Scientist: The surface this antibody Fv covers is a highly charged patch of helices and loops on a bacterial MmcQ/YjbR family DNA-binding protein.

The target sequence is: MTADEFRNLALELPGAEERSHMDHPDFRVGGKIFATLGPGEEWGMVKLTPDQQATFVEAEPEAFEPVKGGWGLKGATRVNLDTAREPGVVRALDAAWRNTAPKSLIQKYDRR

The starting design is: VH: QVQLQQSGPELVKPGASVKISCKASGYTFTTRLVSWVKQRPGEGPEWIGRIYPGDGKTSSTGKFKDKATLTADKSSNTAYIHLSSLTSEDSAVYFCARLSKSDVLDYWGQGTTLTVSS VL: DIQMTQSPASLSASVGEAVTITCRLSENVFIYLAWYQQKQGKSPQLLVYRASKLAEGVPSRFSGSGSGTQFSLKINSLQPEDFGTYYCQHYLGYPLTFGGGTKLEIK

Predicted complex (target, then binder):
């Protein structure tokens, strides 16, 4: 998928906003980052738990891998945009958004 | 024109192994996932697993983890499923199917009938 | 695994009638649900993807609808060539799972 496709999927989540940090796009809900696009928009990142990360990497190892270093150990997960499937990215972005969004917003979304 | 051509029917004895081929043409083989699907007579399709031929990485269900091994040969544009320790429960039609740009199984092979009989 | 319940299991209808097949899922799959037609002795053929998008070459008498955990396939003005078995299938994540099927017989 393209970086614009990834961006659009992230911004479809309730309360999602695009900002930047260190000249990289980031996607926030409630002021907190749940996903980013990497340098030059060549890869994405989603903030998963370590258990979620393991599940995504096992299911789609060509598309998902841990970020190197301590952030990856905490669940930060790189998305290879060349190999990632849209349904897989939607599921990953939903999980990252749920890890980050205010509980009231999640409850409102789930009652729809 | 996208085509997936599978190898012919197999009749094998219990305990044997079999390797079914799926030759792809009409697209860039290394850029699309290939899935394998089992269908027993009178039953719905059952997804086994899939391979990304670009890097050879696979994923499969726990049920098939020790039964099926998925491989791909980039030089021949061919995906393979290797089924081991065959029993009568493995008798089925096996399909390969390609993942489209819309991430759905759009092109299917013609199927390979496997009969495991003593 | 995402469990899929397809209904009805079998169905008889006359040429020119409309039929509806439903698929219920144990989890939200958003719009990532497909419908397939399978003729006896043939591979499945894609009819609908993204819940409502017709695959290339599929007649407009087929339509899909739904999102989340409940989906439907409707066939308007049933034709003799529409007999066969119909499957729903999610493709949100792995494992991919299929419904149990609906066998459509033409009266």
């Amino acid at each position: 998928m393209t970086a614009d496709e990834f961006r659009n999927l992230a911004l479809e989540l309730p309360g999602a906003e695009e900002r930047s940090h260190m000249d990289h796009p980031d996607f926030r809900v409630g002021g907190k980052i749940f996903a980013t696009l990497g340098p030059g928009e060549e890869w994405g990142m989603v903030k998963l738990t370590p258990d979620q990360q393991a599940t995504f990497v096992e299911a789609e190892p060509e598309a998902f891998e841990p970020v190197k270093g301590g952030w990856g150990l905490k669940g930060a997960t790189r998305v290879n945009l060349d190999t990632a499937r849209e349904p897989g990215v939607v599921r990953a972005l939903d999980a990252a958004w749920r890890n980050t969004a205010p509980k009231s917003l999640i409850q409102k979304y789930d009652r729809r | 024109q996208v085509q997936l051509q599978q190898s012919g029917p197999e009749l094998v004895k219990p305990g044997a192994s079999v390797k079914i081929s799926c030759k792809a043409s009409g697209y860039t083989f290394t850029t699309r996932l290939v899935s394998w699907v089992k269908q027993r007579p009178g039953e719905g399709p059952e997804w086994i697993g899939r391979i990304y031929p670009g890097d050879g990485k696979t994923s499969s269900t726990g049920k098939f983890k020790d039964k099926a091994t998925l491989t791909a040969d980039k030089s021949s544009n061919t995906a393979y499923i290797h089924l081991s320790s065959l029993t009568s429960e493995d008798s089925a039609v096996y399909f390969c199917a390609r993942l489209s740009k819309s991430d759905v199984l759009d092109y299917w092979g013609q199927g390979t009938t496997l009969t495991v009989s003593s | 695994d995402i469990q899929m319940t397809q209904s009805p299991a079998s169905l008889s209808a006359s040429v020119g009638e409309a039929v509806t097949i439903t698929c219920r899922l144990s989890e939200n799959v958003f719009i990532y649900l497909a419908w397939y037609q399978q003729k006896q002795g043939k591979s499945p053929q894609l009819l609908v993807y993204r819940a409502s998008k017709l695959a290339e070459g599929v007649p407009s008498r087929f339509s899909g609808s739904g999102s989340g955990t409940q989906f439907s396939l409707k066939i308007n003005s049933l034709q003799p060539e529409d007999f066969g078995t119909y499957y729903c299938q999610h493709y949100l994540g792995y494992p991919l799972t299929f419904g149990g099927g609906t066998k459509l017989e033409i009266k």

Colleague: The patch includes an acidic stretch from Glu58 to Glu62 and a mixed one from Thr83 to Asp94. Binder residues carry a VH or VL label, and the others belong to the target, with numbering sequential along each chain. Every structure and binding change here is a computer prediction, with nothing measured at the bench. Each mutant is built on the best design so far, the baseline, and replaces it only by doing better.

Scientist: VH Lys57 rests against target Pro61 and hydrogen bonds to its backbone. Does VH Lys57Met gain or lose affinity?

Colleague: It loses predicted affinity. Methionine still touches Pro61, but its side chain cannot donate the hydrogen bond, which probably explains the drop.

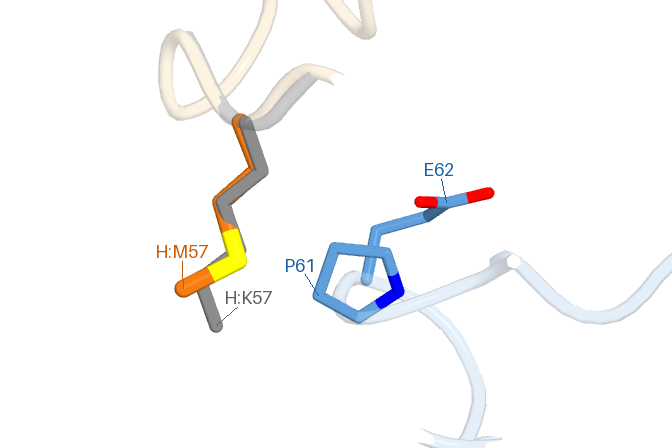
VH Lys57Met beside target Pro61 and Glu62, with the old side chain gray, the new one orange and target residues blue. In every panel, a dashed line is a polar contact in that particular model; the text goes by what most predictions agree on, which may be fewer bonds.

Scientist: VH Asp55 only grazes Glu62. Does VH Asp55Gly improve or worsen binding?

Colleague: Neither; the prediction looks neutral, so the baseline stays. Glycine makes no lasting contact. Elsewhere, VH Asp103 gains a salt bridge to Arg85, while hydrogen bonds to Arg85 and Glu86 disappear, changes that may offset each other.

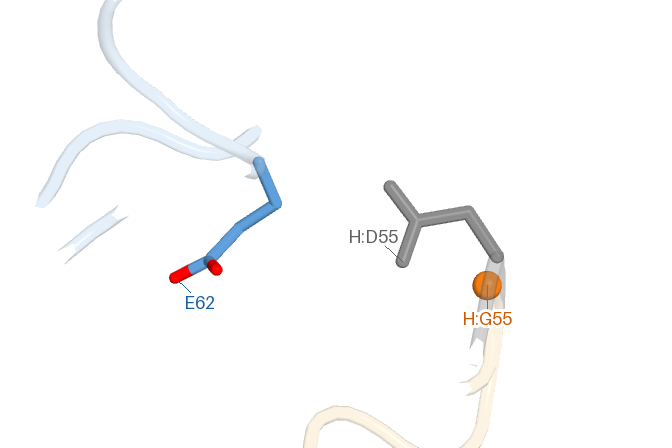
VH Asp55Gly with target Glu62.

Scientist: VL Tyr91 lies against Pro87, and its backbone hydrogen bonds to Arg85. Is VL Tyr91Phe a gain-of-affinity mutation?

Colleague: No, it sharply reduces predicted affinity, and the Fv cannot be placed reliably. Only the hydroxyl is removed, so that group may help organize the binding site, although the target contacts do not show how.

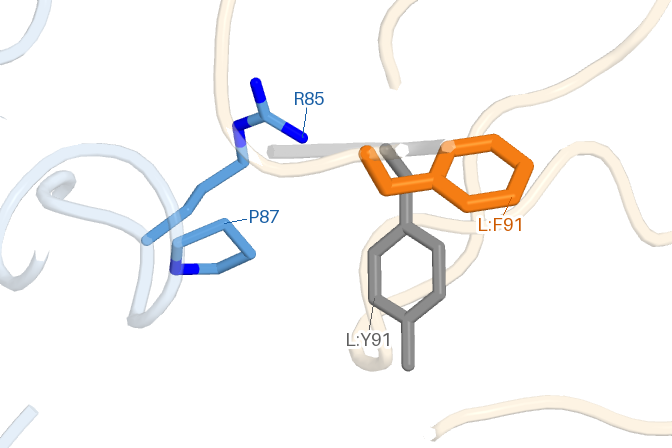
VL Tyr91Phe with target Arg85 and Pro87.

Scientist: VL Tyr91Arg replaces the same ring on Pro87. Better binder, worse binder, or equivalent?

Colleague: A far worse binder in the prediction, with no dependable docking. A flexible, positive side chain probably substitutes poorly for tyrosine, especially near Arg85.

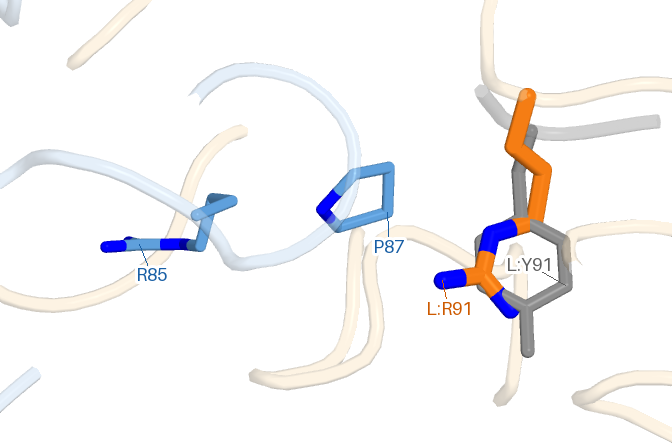
VL Tyr91Arg with target Arg85 and Pro87.

Scientist: VH Ser59 touches Ala59 and hydrogen bonds to the backbones of Glu58 and Ala59. With VH Ser59Asn, plus VL Tyr91Trp beside Pro87, does the Fv hold on as well as before?

Colleague: No, it is predicted to hold on far less well, and its placement is uncertain. Either larger side chain could fit badly, and this pair cannot separate their effects.

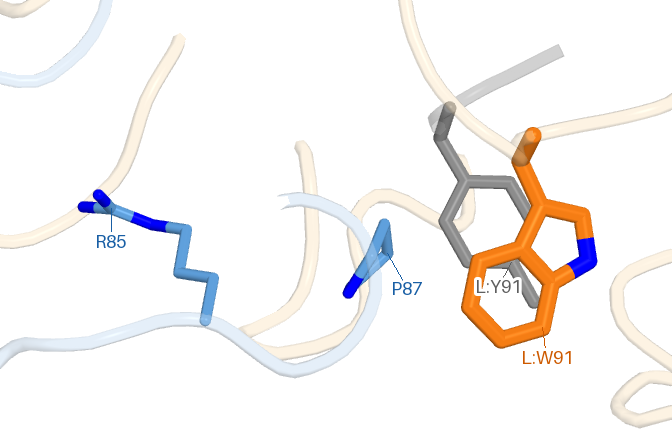
VL Tyr91Trp with target Arg85 and Pro87.

Scientist: Does VL Tyr91Met, at that same contact with Pro87 and Arg85, gain or lose affinity?

Colleague: It loses a great deal of predicted affinity. Methionine scarcely reaches Pro87. VL Leu92 and VL Tyr94 lose their hydrogen bonds to Arg85, and VH Asp103 loses its bond to the Glu86 backbone. Together, these mutants suggest that the whole tyrosine, ring and hydroxyl, supports the surrounding interface.

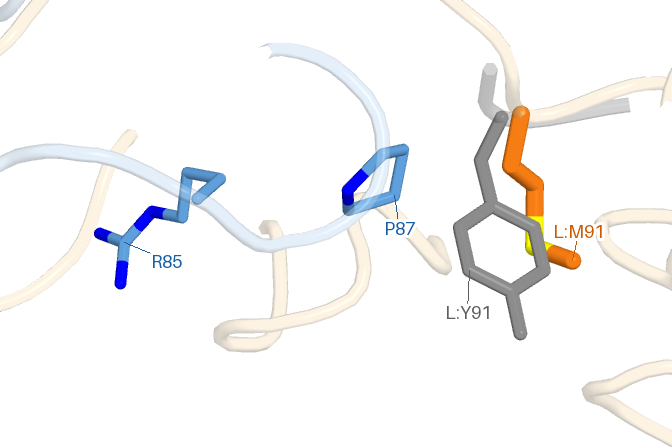
VL Tyr91Met with target Arg85 and Pro87.

Scientist: VL Phe30 contacts Val90 and Asp94. VL Tyr32 hydrogen bonds to Glu86 and lies across Glu86, Pro87 and Val90. Does VL Phe30Trp with VL Tyr32Ala improve or worsen binding?

Colleague: It greatly worsens computed binding, leaving no trustworthy complex. Alanine cannot supply the ring or its hydroxyl, but the bulkier tryptophan may also contribute.

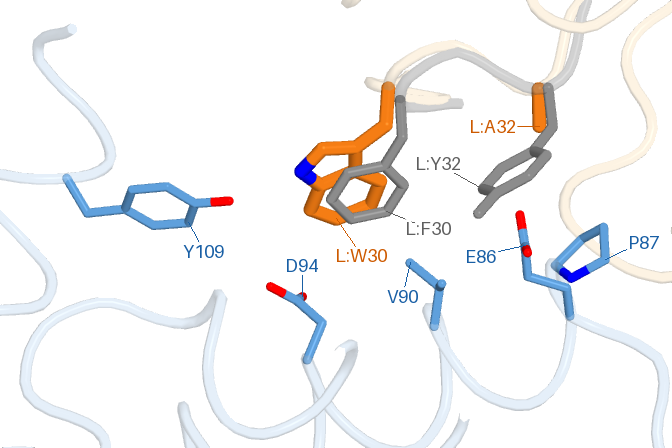
VL Phe30Trp and VL Tyr32Ala laid onto the earlier pose, with target Glu86, Pro87, Val90, Asp94 and Tyr109.

Scientist: VH Asp103, in CDR-H3, sits against Arg85 and Pro87 and hydrogen bonds to the Glu86 backbone. Is VH Asp103Ala a gain-of-affinity mutation?

Colleague: No, it reduces predicted affinity. The Fv docks differently, with the alanine just brushing target Ala16. The aspartate's polar contacts probably help fix the original orientation.

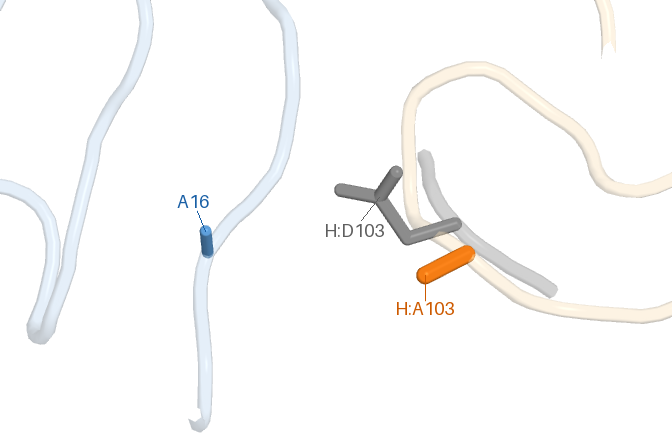
VH Asp103Ala with target Ala16, the old binder laid onto the new pose.

Scientist: In CDR-L3, VL Leu92 touches Pro87 and Arg91, and its backbone bonds to Arg85. VL Gly93 hardly meets Arg85 or Arg91. Is VL Leu92Phe with VL Gly93Gln better, worse, or equivalent?

Colleague: A better binder by prediction, so both mutations enter the baseline. Both new residues press against Arg91, and the backbone of VL Phe92 hydrogen bonds to it. VH Asp103 gains a salt bridge to Arg85, while VL Tyr94 loses its hydrogen bond there and VL Phe30 leaves Val90 and Asp94. Fuller packing along the long Arg91 side chain may outweigh those losses, though neither mutation can take the credit alone.

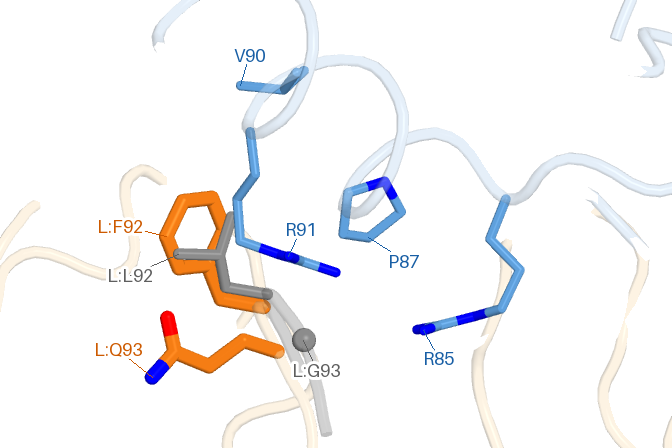
VL Leu92Phe and VL Gly93Gln with target Arg85, Pro87, Val90 and Arg91.

Scientist: VH Leu99, in CDR-H3, leans on Arg85. Does VH Leu99Glu still hold on as well?

Colleague: Yes, and it is predicted to hold even better, so it joins the baseline. Glutamate keeps the packing and forms a salt bridge with Arg85. VH Asp103 trades its own bridge for a backbone hydrogen bond to that arginine, and VL Tyr94 leaves Glu60. The likely advantage is a side chain that both touches Arg85 and complements its charge.

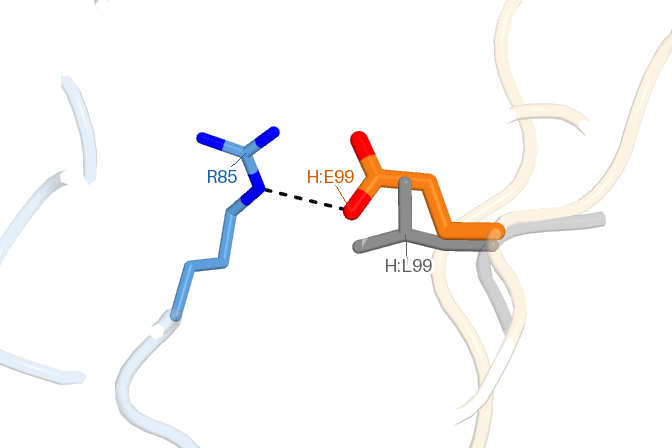
VH Leu99Glu with target Arg85.

Scientist: VL Phe30 now only skims target Tyr109. Does VL Phe30Arg gain or lose affinity?

Colleague: It gains predicted affinity and is carried forward. Arginine forms a salt bridge with Asp94, apparently putting an underused CDR-L1 position to work through its reach and positive charge.

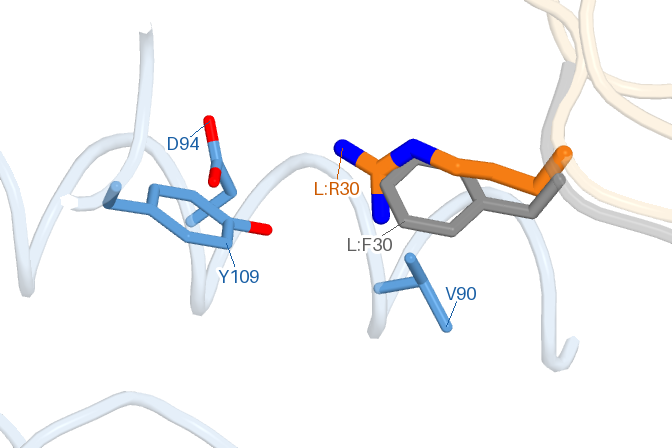
VL Phe30Arg with target Val90, Asp94 and Tyr109.

Scientist: VH Arg50 forms a salt bridge with Glu62, as VL Arg30 does with Asp94. Does VH Arg50Gln with VL Arg30Leu improve or worsen binding?

Colleague: It severely worsens predicted binding, and no reliable arrangement emerges. Neutral replacements can form neither bridge, a plausible cause, though each one's share is unknown.

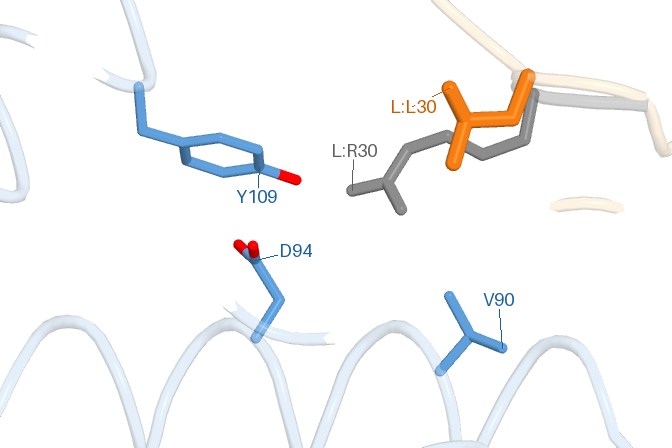
VL Arg30Leu laid onto the earlier pose, with target Val90, Asp94 and Tyr109.

Scientist: VH Lys57 still touches Pro61 and bonds to its backbone, while VL Arg50 makes a salt bridge with Glu86. Is VH Lys57Arg with VL Arg50Tyr a gain-of-affinity pair?

Colleague: No, it reduces computed affinity. VH Arg57 preserves the Pro61 contacts, and VL Tyr50 touches and hydrogen bonds to Glu86. VL Tyr94 regains Glu60, but VL Tyr91 slips off Pro87. Losing that packing and the charge pair may be the cost, although neither mutation is isolated.

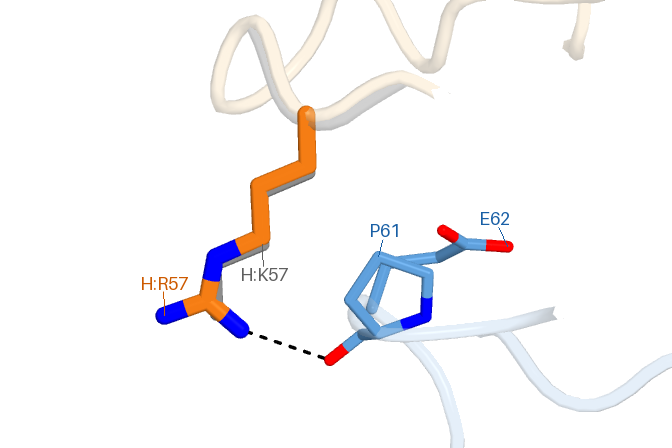
VH Lys57Arg with target Pro61 and Glu62.

Scientist: VL Leu96 makes only glancing contact with Arg85. Is VL Leu96Tyr better, worse, or equivalent?

Colleague: A worse binder, as modelled. Tyrosine meets Arg85 and hydrogen bonds to it, and VH Asp103 regains its salt bridge, but VH Glu99 and VL Tyr94 lose their packing there. The larger ring seems to displace partners that already fit well.

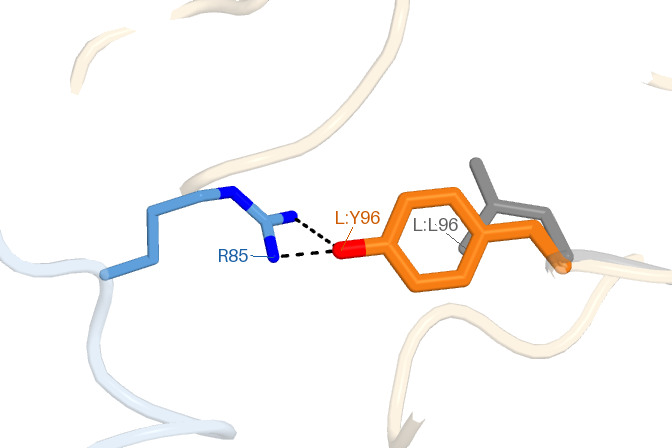
VL Leu96Tyr with target Arg85.

Scientist: VH Arg50His with VL Arg30Gly changes the arginines paired with Glu62 and Asp94. Does this mutant hold on as well as the baseline?

Colleague: No, it is expected to hold on far less well, and its position on the target is unresolved. Histidine is shorter and mostly neutral, and glycine has no side chain, so both bridges probably vanish again.

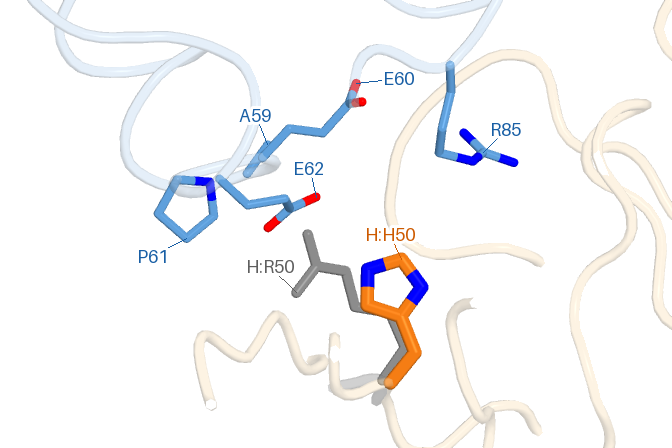
VH Arg50His laid onto the earlier pose, with target Ala59, Glu60, Pro61, Glu62 and Arg85.

Scientist: VL Tyr32 still covers Glu86, Pro87 and Val90 and hydrogen bonds to Glu86. Does VL Tyr32Ile gain or lose affinity?

Colleague: It loses predicted affinity heavily, with no convincing docked structure. This mutation stands alone, so the position itself matters. Branched isoleucine presumably replaces neither the flat ring nor its hydroxyl.

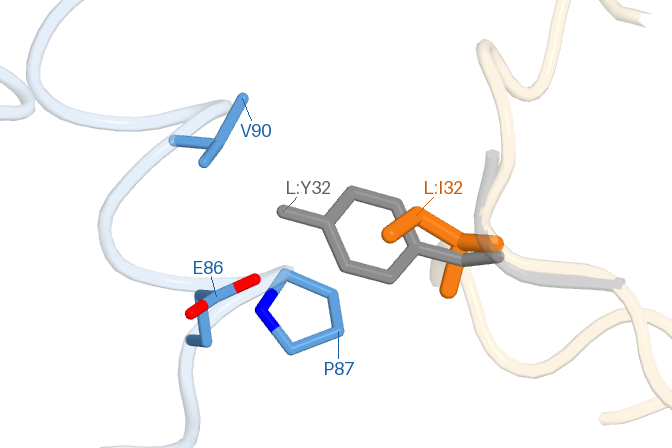
VL Tyr32Ile laid onto the earlier pose, with target Glu86, Pro87 and Val90.

Scientist: Which design comes out best overall?

Colleague: The one carrying VH Leu99Glu, VL Phe30Arg, VL Leu92Phe and VL Gly93Gln. Its predicted binding is far better than the starting design's, and its interface is modelled with confidence.

Its sequence is: VH: QVQLQQSGPELVKPGASVKISCKASGYTFTTRLVSWVKQRPGEGPEWIGRIYPGDGKTSSTGKFKDKATLTADKSSNTAYIHLSSLTSEDSAVYFCARESKSDVLDYWGQGTTLTVSS VL: DIQMTQSPASLSASVGEAVTITCRLSENVRIYLAWYQQKQGKSPQLLVYRASKLAEGVPSRFSGSGSGTQFSLKINSLQPEDFGTYYCQHYFQYPLTFGGGTKLEIK

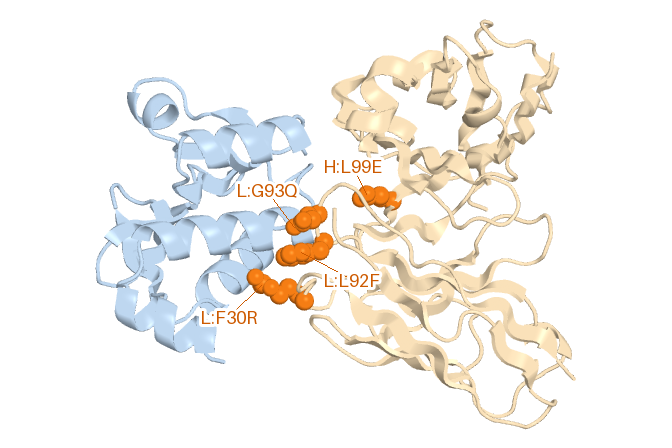
The whole final complex, with the target pale blue, the binder pale orange and side chains that differ from the start as orange spheres.

Scientist: What does this target want from a binder?

Colleague: The predictions favor opposite charges placed within reach of its own: VH Glu99 for Arg85 and VL Arg30 for Asp94. VH Arg50 at Glu62 and VL Arg50 at Glu86 fit that pattern, though their evidence comes from paired mutations. The final model also pairs framework VH Lys65 with Glu58.

They favor tyrosines at VL 32 and VL 91 around Pro87, and VL Phe92 together with VL Gln93 against Arg91. Side chains that hydrogen bond to the target's backbone are worth keeping too, namely VH Lys57 at Pro61 and VH Asp103 at Glu86.

They argue against replacing either of those tyrosines, even with phenylalanine at VL 91, against neutralizing the charged partners, and against crowding Arg85 with a tyrosine at VL 96, where a new hydrogen bond comes at the expense of existing packing.